Mutating a nanobody against a Nostocales carrier domain

The nanobody covered a mostly helical face of a carrier domain-containing protein from Nostocales, where exposed valine, leucine and methionine side chains lay alongside several acidic residues. Every structure and binding outcome here was computed, not measured.

Target sequence: MLEMKREEVVKIIKKAFAEVGDKSNINLPKKLDEETRILGGNSPFDSMHVVNIIVLIEDYIADTFNLNITLANEHTMSQGKSPFLSIRTLTDYIVGNLI

Starting nanobody: EVQLLESGGGEVQPGGSLRLSCAASGFRIVLYIMSWYRQAPGKQREWVSTIDLFGETKYAESVKGRFTISRDNAKNTLYLQMSSLRAEDTAVYYCAAQSLLRPGRRRLVGPGPTYWGQGTLVTVKP

Backbone model:
Amino acid sequence: MLEMKREEVVKIIKKAFAEVGDKSNINLPKKLDEETRILGGNSPFDSMHVVNIIVLIEDYIADTFNLNITLANEHTMSQGKSPFLSIRTLTDYIVGNLI
Amino acid sequence: EVQLLESGGGEVQPGGSLRLSCAASGFRIVLYIMSWYRQAPGKQREWVSTIDLFGETKYAESVKGRFTISRDNAKNTLYLQMSSLRAEDTAVYYCAAQSLLRPGRRRLVGPGPTYWGQGTLVTVKP
């Protein structure tokens, strides 16, 4: 049950990456994995790209799990270690808050 | 009602320092992309610096190493620390905020600042 939800969240995040990359003409790595960076110097995305990835993920989560979540909020933006660093950190945050 | 109010401008000698402030009301700056722009007499408004909601900062090449953008989310205030000021830094400085409102579901957030302050004048003497 929890592993199926986690696998679905990873798929949602990758889908959002691909969509923003495609719409913004960004060359993404052919293989995305949990170590793929969202923020930082090795990320292909600027801040606006990341915001758009986040809002798409919220939409896909709403569609898939029938849950309305807000990923970019004062809590997530105030943490010392950002949940937006990589696909892994974001997946772990989403799964932990869906419960 | 959204408002951005800049302060801290004034006259300064070359090589001097100033700290600009932008007090925001009607929204939480931690959830916005916040920027400074400037407009010199007879020139078009130009981008100076940005701090995004993730805390990442960017600077125009002409100000790198001399200006530092920062924010105090508890005070809902944006800052620009200006050092090693030059005559070419003379301008009206504007605080700007970019809303993350999107036009609809599955649509991307639009570009560019949504809200602008009235500006504060910085004069660096020749």

Numbering is sequential along each chain, not an antibody scheme. Mutated residues always belong to the nanobody, and the partners they touch belong to the target.

The first mutant combined p.Leu31Tyr in CDR1 with p.Leu100Val in CDR3, replacing leucines that rested against Asn73 and Val51, respectively. It was predicted to weaken binding greatly. No reliable pose emerged to show why, and the starting sequence remained the working design.

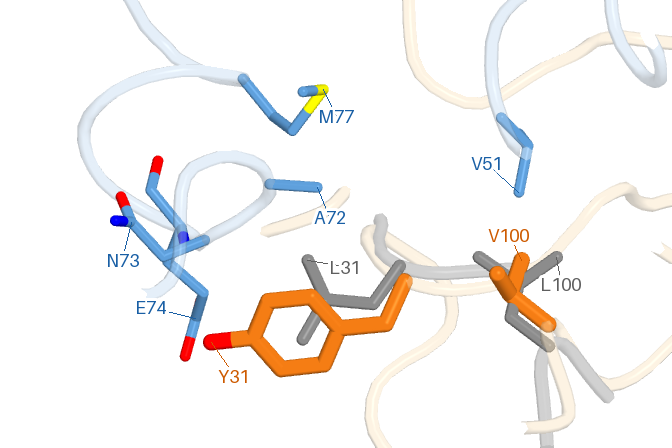
Mutations p.Leu31Tyr and p.Leu100Val laid onto the earlier pose near Val51 and Asn73, with old side chains gray, new ones orange and target residues blue. The close-ups each come from a single predicted structure, whose polar contacts are dashed; the description keeps to bonds found in a majority of the models.

Next came p.Arg106Phe and p.Leu108Phe in CDR3. Arg106 had touched Tyr60 and formed a salt bridge with Asp63, while Leu108 lay against Lys23, Asn52 and Leu56. The pair was predicted to strengthen binding and entered the working design. Phe106 gave up the salt bridge but kept a backbone hydrogen bond to Asp59 and packed against Asp59, Tyr60 and Asp63. Phe108 added Val20 to the leucine's partners. The broad rings probably buried more of the helical surface.

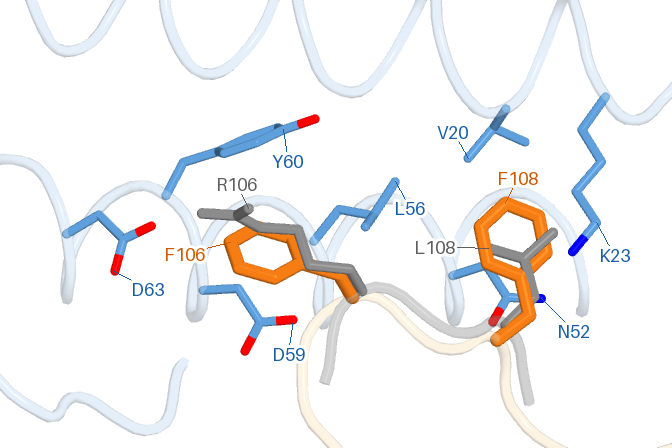
Mutations p.Arg106Phe and p.Leu108Phe with target Val20, Lys23, Tyr60 and Asp63.

The third mutant carried p.Arg28Ser, p.Ile33Thr, p.Phe106Gly and p.Phe108Leu. Besides both new rings, it removed CDR1's Arg28 salt bridge to Glu74 and Ile33 contact with Met48. It was predicted to be harmful. Ser28 hydrogen-bonded to Glu74, but the other three positions lost steady contact and the pose shifted, suggesting that the smaller side chains anchored it less well.

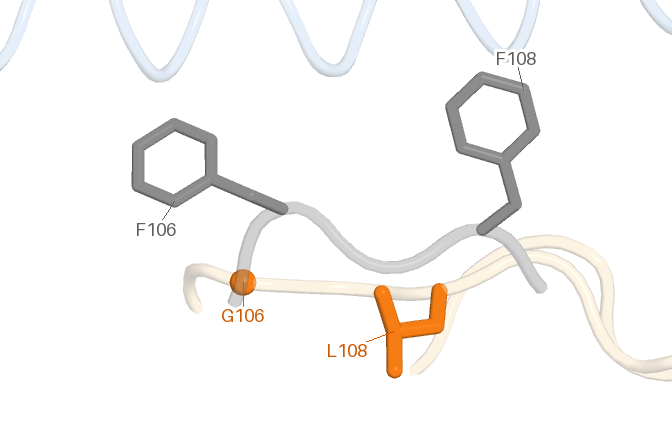
Mutations p.Phe108Leu and p.Phe106Gly, with the old binder laid onto the new pose.

Mutations p.Phe54Tyr and p.Arg102Leu followed. In CDR2, Phe54 sat among Leu39, Val50, Ile54, Met77 and Phe84, while in CDR3, Arg102 touched Val55 and paired with Asp59. Predicted binding weakened sharply, with no dependable pose. Burying a hydroxyl in a nonpolar patch and deleting a salt bridge were both plausible costs.

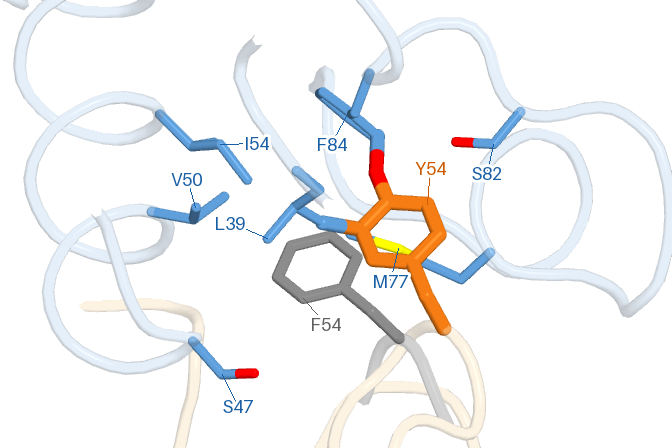
Mutation p.Phe54Tyr with target Leu39, Val50, Met77 and Phe84.

Another mutant joined p.Ile29Val, at a CDR1 position without steady target contact, to p.Leu53Ile, where the CDR2 leucine touched Met77. This was predicted to be helpful, and both were kept. Val29 still had no steady partner, whereas Ile53 reached Val51 as well as Met77. Branching nearer the backbone may have fitted that hydrophobic surface better.

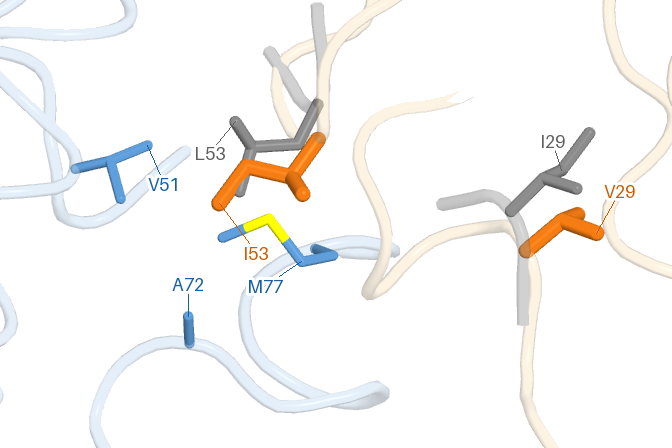
Mutations p.Leu53Ile and p.Ile29Val with target Val51, Ala72 and Met77.

The reversion p.Ile53Leu was then paired with p.Phe106Gly, altering the contacts with Val51 and Met77 and with Asp59 and Tyr60. It was predicted to be very harmful. Leu53 only grazed Ala72 and Met77, and Gly106 retained just the backbone bond to Asp59. Reduced packing in two loops was the likely cause.

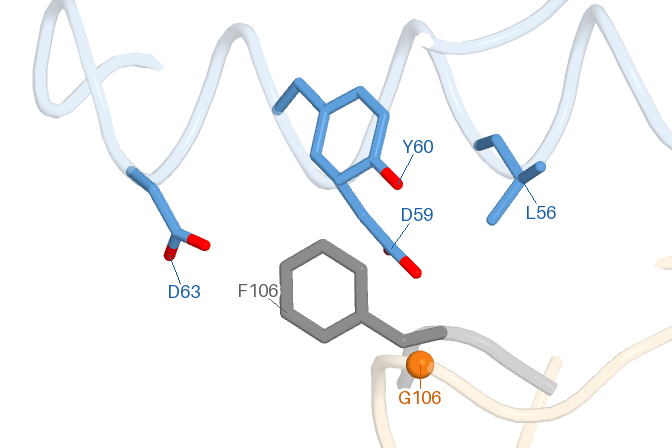
Mutation p.Phe106Gly with target Leu56, Asp59, Tyr60 and Asp63.

The next set was p.Leu31Trp, p.Lys58Phe, p.Arg102Lys and p.Arg105Pro. Leu31 had touched Asn73, and Lys58 in CDR2 had brushed Asp46. Both arginines paired with Asp59, and Arg105 also with Asp63. Binding was predicted to be much weaker, and the nanobody could not be placed confidently. Disturbed charge pairing or a proline-constrained loop could have contributed.

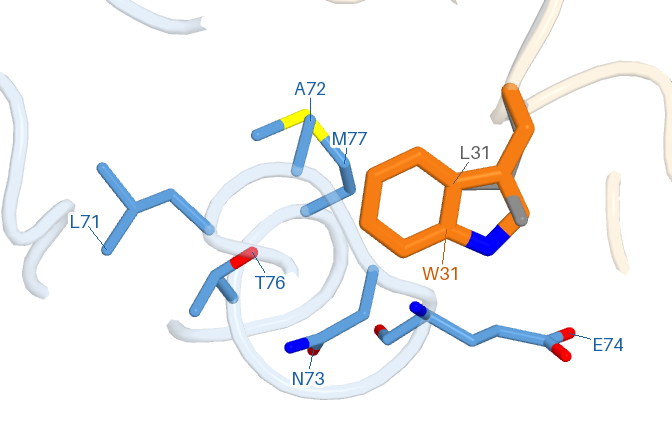
Mutation p.Leu31Trp laid onto the earlier pose near target Asn73, Glu74 and Met77.

With p.Phe106Arg and p.Phe108Arg, arginines replaced the rings lying on Asp59 and Tyr60 and on Val20, Lys23, Asn52 and Leu56. This was predicted to weaken binding severely. Arg106 scarcely reached Asp59, and Arg108, though touching Leu56, put its positive charge beside Lys23. Repulsion probably compounded the lost packing.

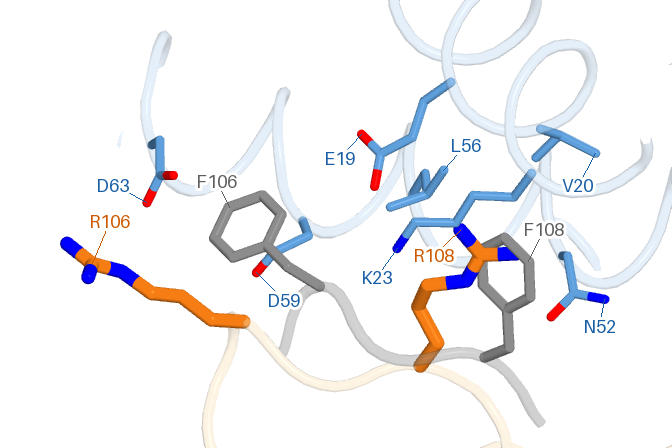
Mutations p.Phe108Arg and p.Phe106Arg with target Lys23, Leu56 and Asp59.

The ninth mutant combined p.Glu56Ile, where the CDR2 glutamate skimmed Ser47, with p.Phe106Arg, again replacing the ring on Asp59 and Tyr60. It was predicted to weaken binding. Ile56 made only glancing contact with Leu39, while Arg106 touched Tyr60 and restored the Asp63 salt bridge. That charge pair was perhaps worth less than the ring's packing.

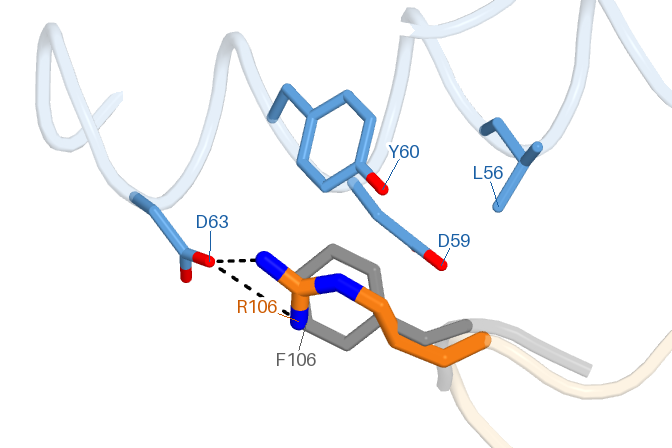
Mutation p.Phe106Arg with target Asp59, Tyr60 and Asp63.

Mutations p.Ile33Trp and p.Phe108Trp changed the residue on Met48 and the ring between Val20 and Leu56. The predicted effect was strongly harmful. Trp33 spread across Ser47, Met48 and Val51, and Trp108 exchanged Lys23 and Leu56 for His49. The nanobody's Arg102 also lost Val55 and Asp59, so the added bulk seemed to displace CDR3.

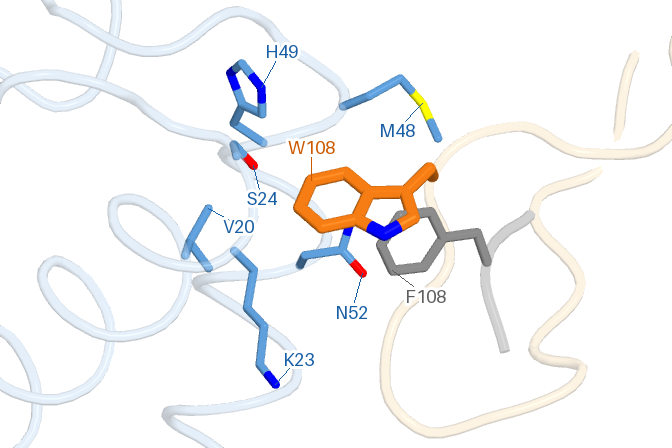
Mutation p.Phe108Trp near target Val20, His49 and Asn52, with the old binder laid onto the new pose.

Then p.Leu31Tyr and p.Arg105Ser replaced the leucine on Asn73 and the arginine bridging Asp59 and Asp63. They were predicted to weaken binding greatly, leaving no trustworthy pose. Serine could not replace the charge, though the recurrence of an aromatic residue at position 31 also suggested a poor fit there.

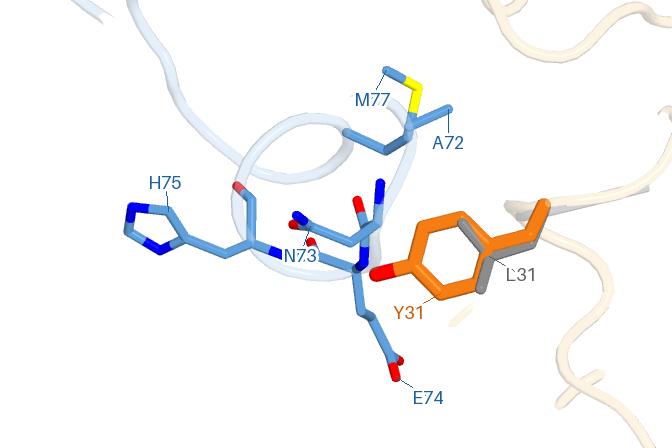
Mutation p.Leu31Tyr laid onto the earlier pose near target Asn73 and Glu74.

The following mutant contained p.Val30Ala, p.Phe54Trp, p.Arg102Leu and p.Phe108Tyr. Val30 in CDR1 had touched Glu74 and Met77, Phe54 the patch around Phe84, Arg102 both Val55 and Asp59, and Phe108 the patch around Val20. It was predicted to be very harmful. Without a credible pose, the contacts offered no explanation.

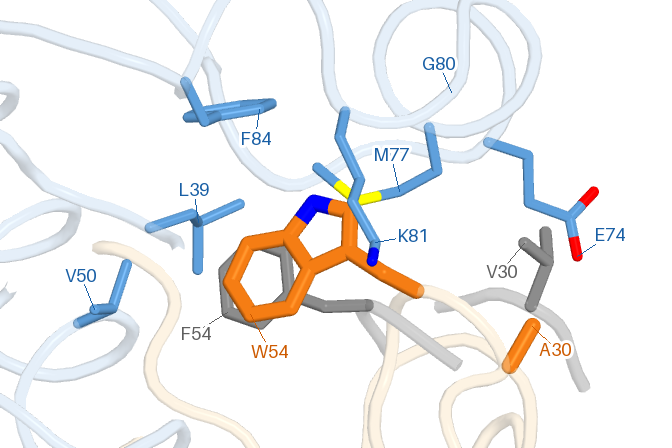
Mutations p.Phe54Trp and p.Val30Ala with target Leu39, Glu74, Met77 and Phe84.

Mutations p.Arg28Trp, p.Leu31Phe, p.Phe54Ala and p.Leu100Val altered the partners of Glu74, Asn73, the Phe84 patch and Val51, respectively. Predicted binding fell steeply, and the placement was uncertain. Alanine would have left that hydrophobic patch largely uncovered, although its share of the loss could not be separated.

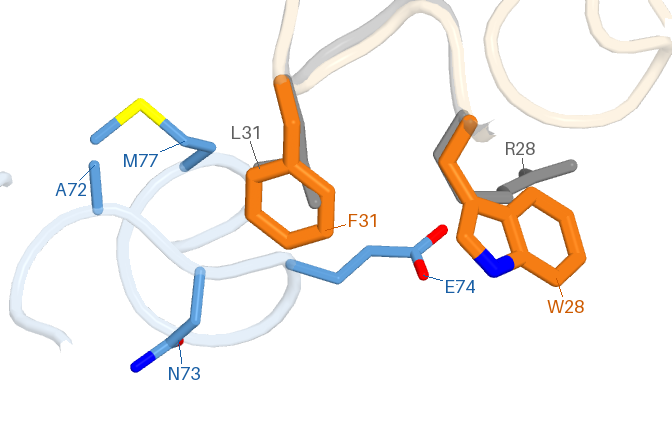
Mutations p.Leu31Phe and p.Arg28Trp laid onto the earlier pose near target Asn73 and Glu74.

The pair p.Arg28Ser and p.Phe108Leu revisited the Glu74 salt bridge and the ring beside Val20. It was predicted to weaken binding markedly. Ser28 hydrogen-bonded to Glu74, but the nanobody's Val30 lost that partner, and Leu108 kept only Asn52 and Leu56. Leucine was probably too small to reach across to Val20.

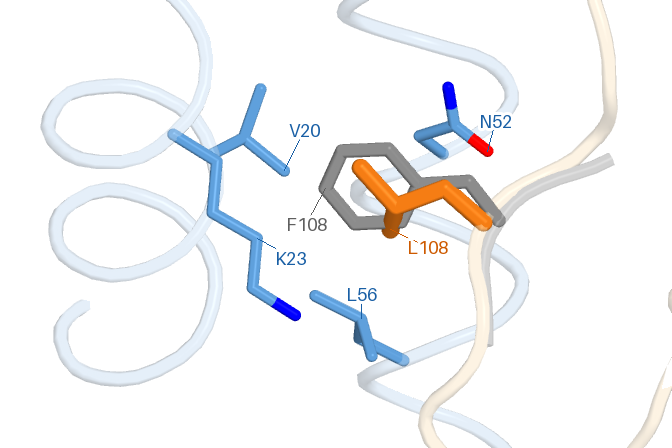
Mutation p.Phe108Leu with target Val20, Lys23, Asn52 and Leu56.

Another combination was p.Arg28Ser, p.Glu56Ile, p.Pro111Leu and p.Pro113Glu. Arg28 had paired with Glu74, Glu56 had skimmed Ser47, and neither CDR3 proline had a steady partner. It was predicted to strengthen binding and became the working design. Ser28 hydrogen-bonded to Glu74, Ile56 settled against Leu39, and Glu113 made no lasting contact. The nanobody's Leu111 and Leu100 took over Met48 from Ile33, and its framework Arg71 hydrogen-bonded to the Met77 backbone. Wider hydrophobic coverage was a plausible reason, but no single mutation could be credited.

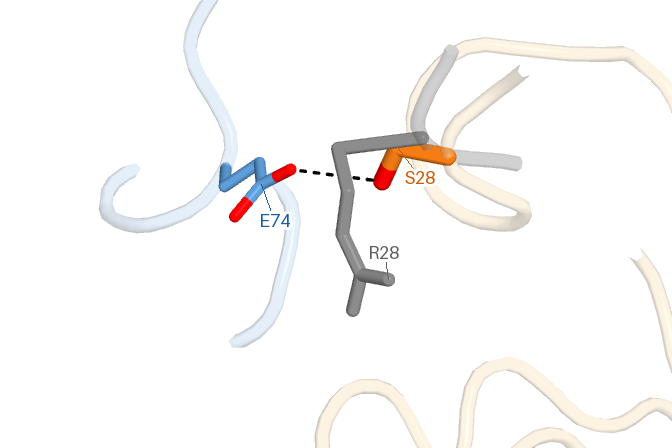
Mutation p.Arg28Ser with target Glu74.

Mutations p.Leu31Gln and p.Ile53Val changed the leucine now on Asn73 and Met77 and the isoleucine on Val51 and Met77. They were predicted to be harmful. Gln31 moved to Glu74, Val53 lost Val51, and the nanobody's Ile56 left Leu39, pointing to thinner nonpolar packing as a likely cause.

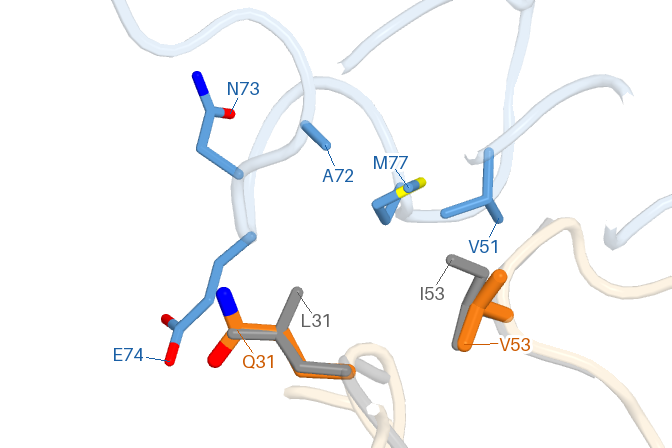
Mutations p.Leu31Gln and p.Ile53Val with target Val51, Glu74 and Met77.

The best design therefore carried p.Arg28Ser, p.Ile29Val, p.Leu53Ile, p.Glu56Ile, p.Arg106Phe, p.Leu108Phe, p.Pro111Leu and p.Pro113Glu. It was predicted to bind far better than the starting nanobody, with moderate confidence in the modelled interface.

Final nanobody: EVQLLESGGGEVQPGGSLRLSCAASGFSVVLYIMSWYRQAPGKQREWVSTIDIFGITKYAESVKGRFTISRDNAKNTLYLQMSSLRAEDTAVYYCAAQSLLRPGRFRFVGLGETYWGQGTLVTVKP

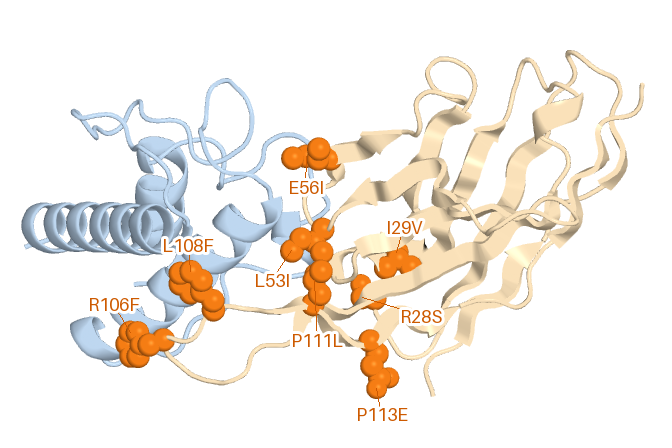
The final complex, with the target pale blue, the nanobody pale orange and its changed side chains as orange spheres.

For this target, the predictions favored closely fitted hydrophobic side chains on the nanobody: Phe54 in the patch around Phe84, Ile53 across Val51 and Met77, Phe106 on Tyr60, and Phe108 beside Val20, with Ile56 and Leu111 extending coverage to Leu39 and Met48. They also favored keeping Leu31 on Asn73, and Arg102 and Arg105 opposite the acidic Glu58, Asp59 and Asp63. They disfavored designs with aromatics at position 31, replacements for Phe54, glycine or arginine at 106, or a smaller, bulkier or positive residue at 108. Because every mutant changed at least two positions, these individual preferences remained inferences.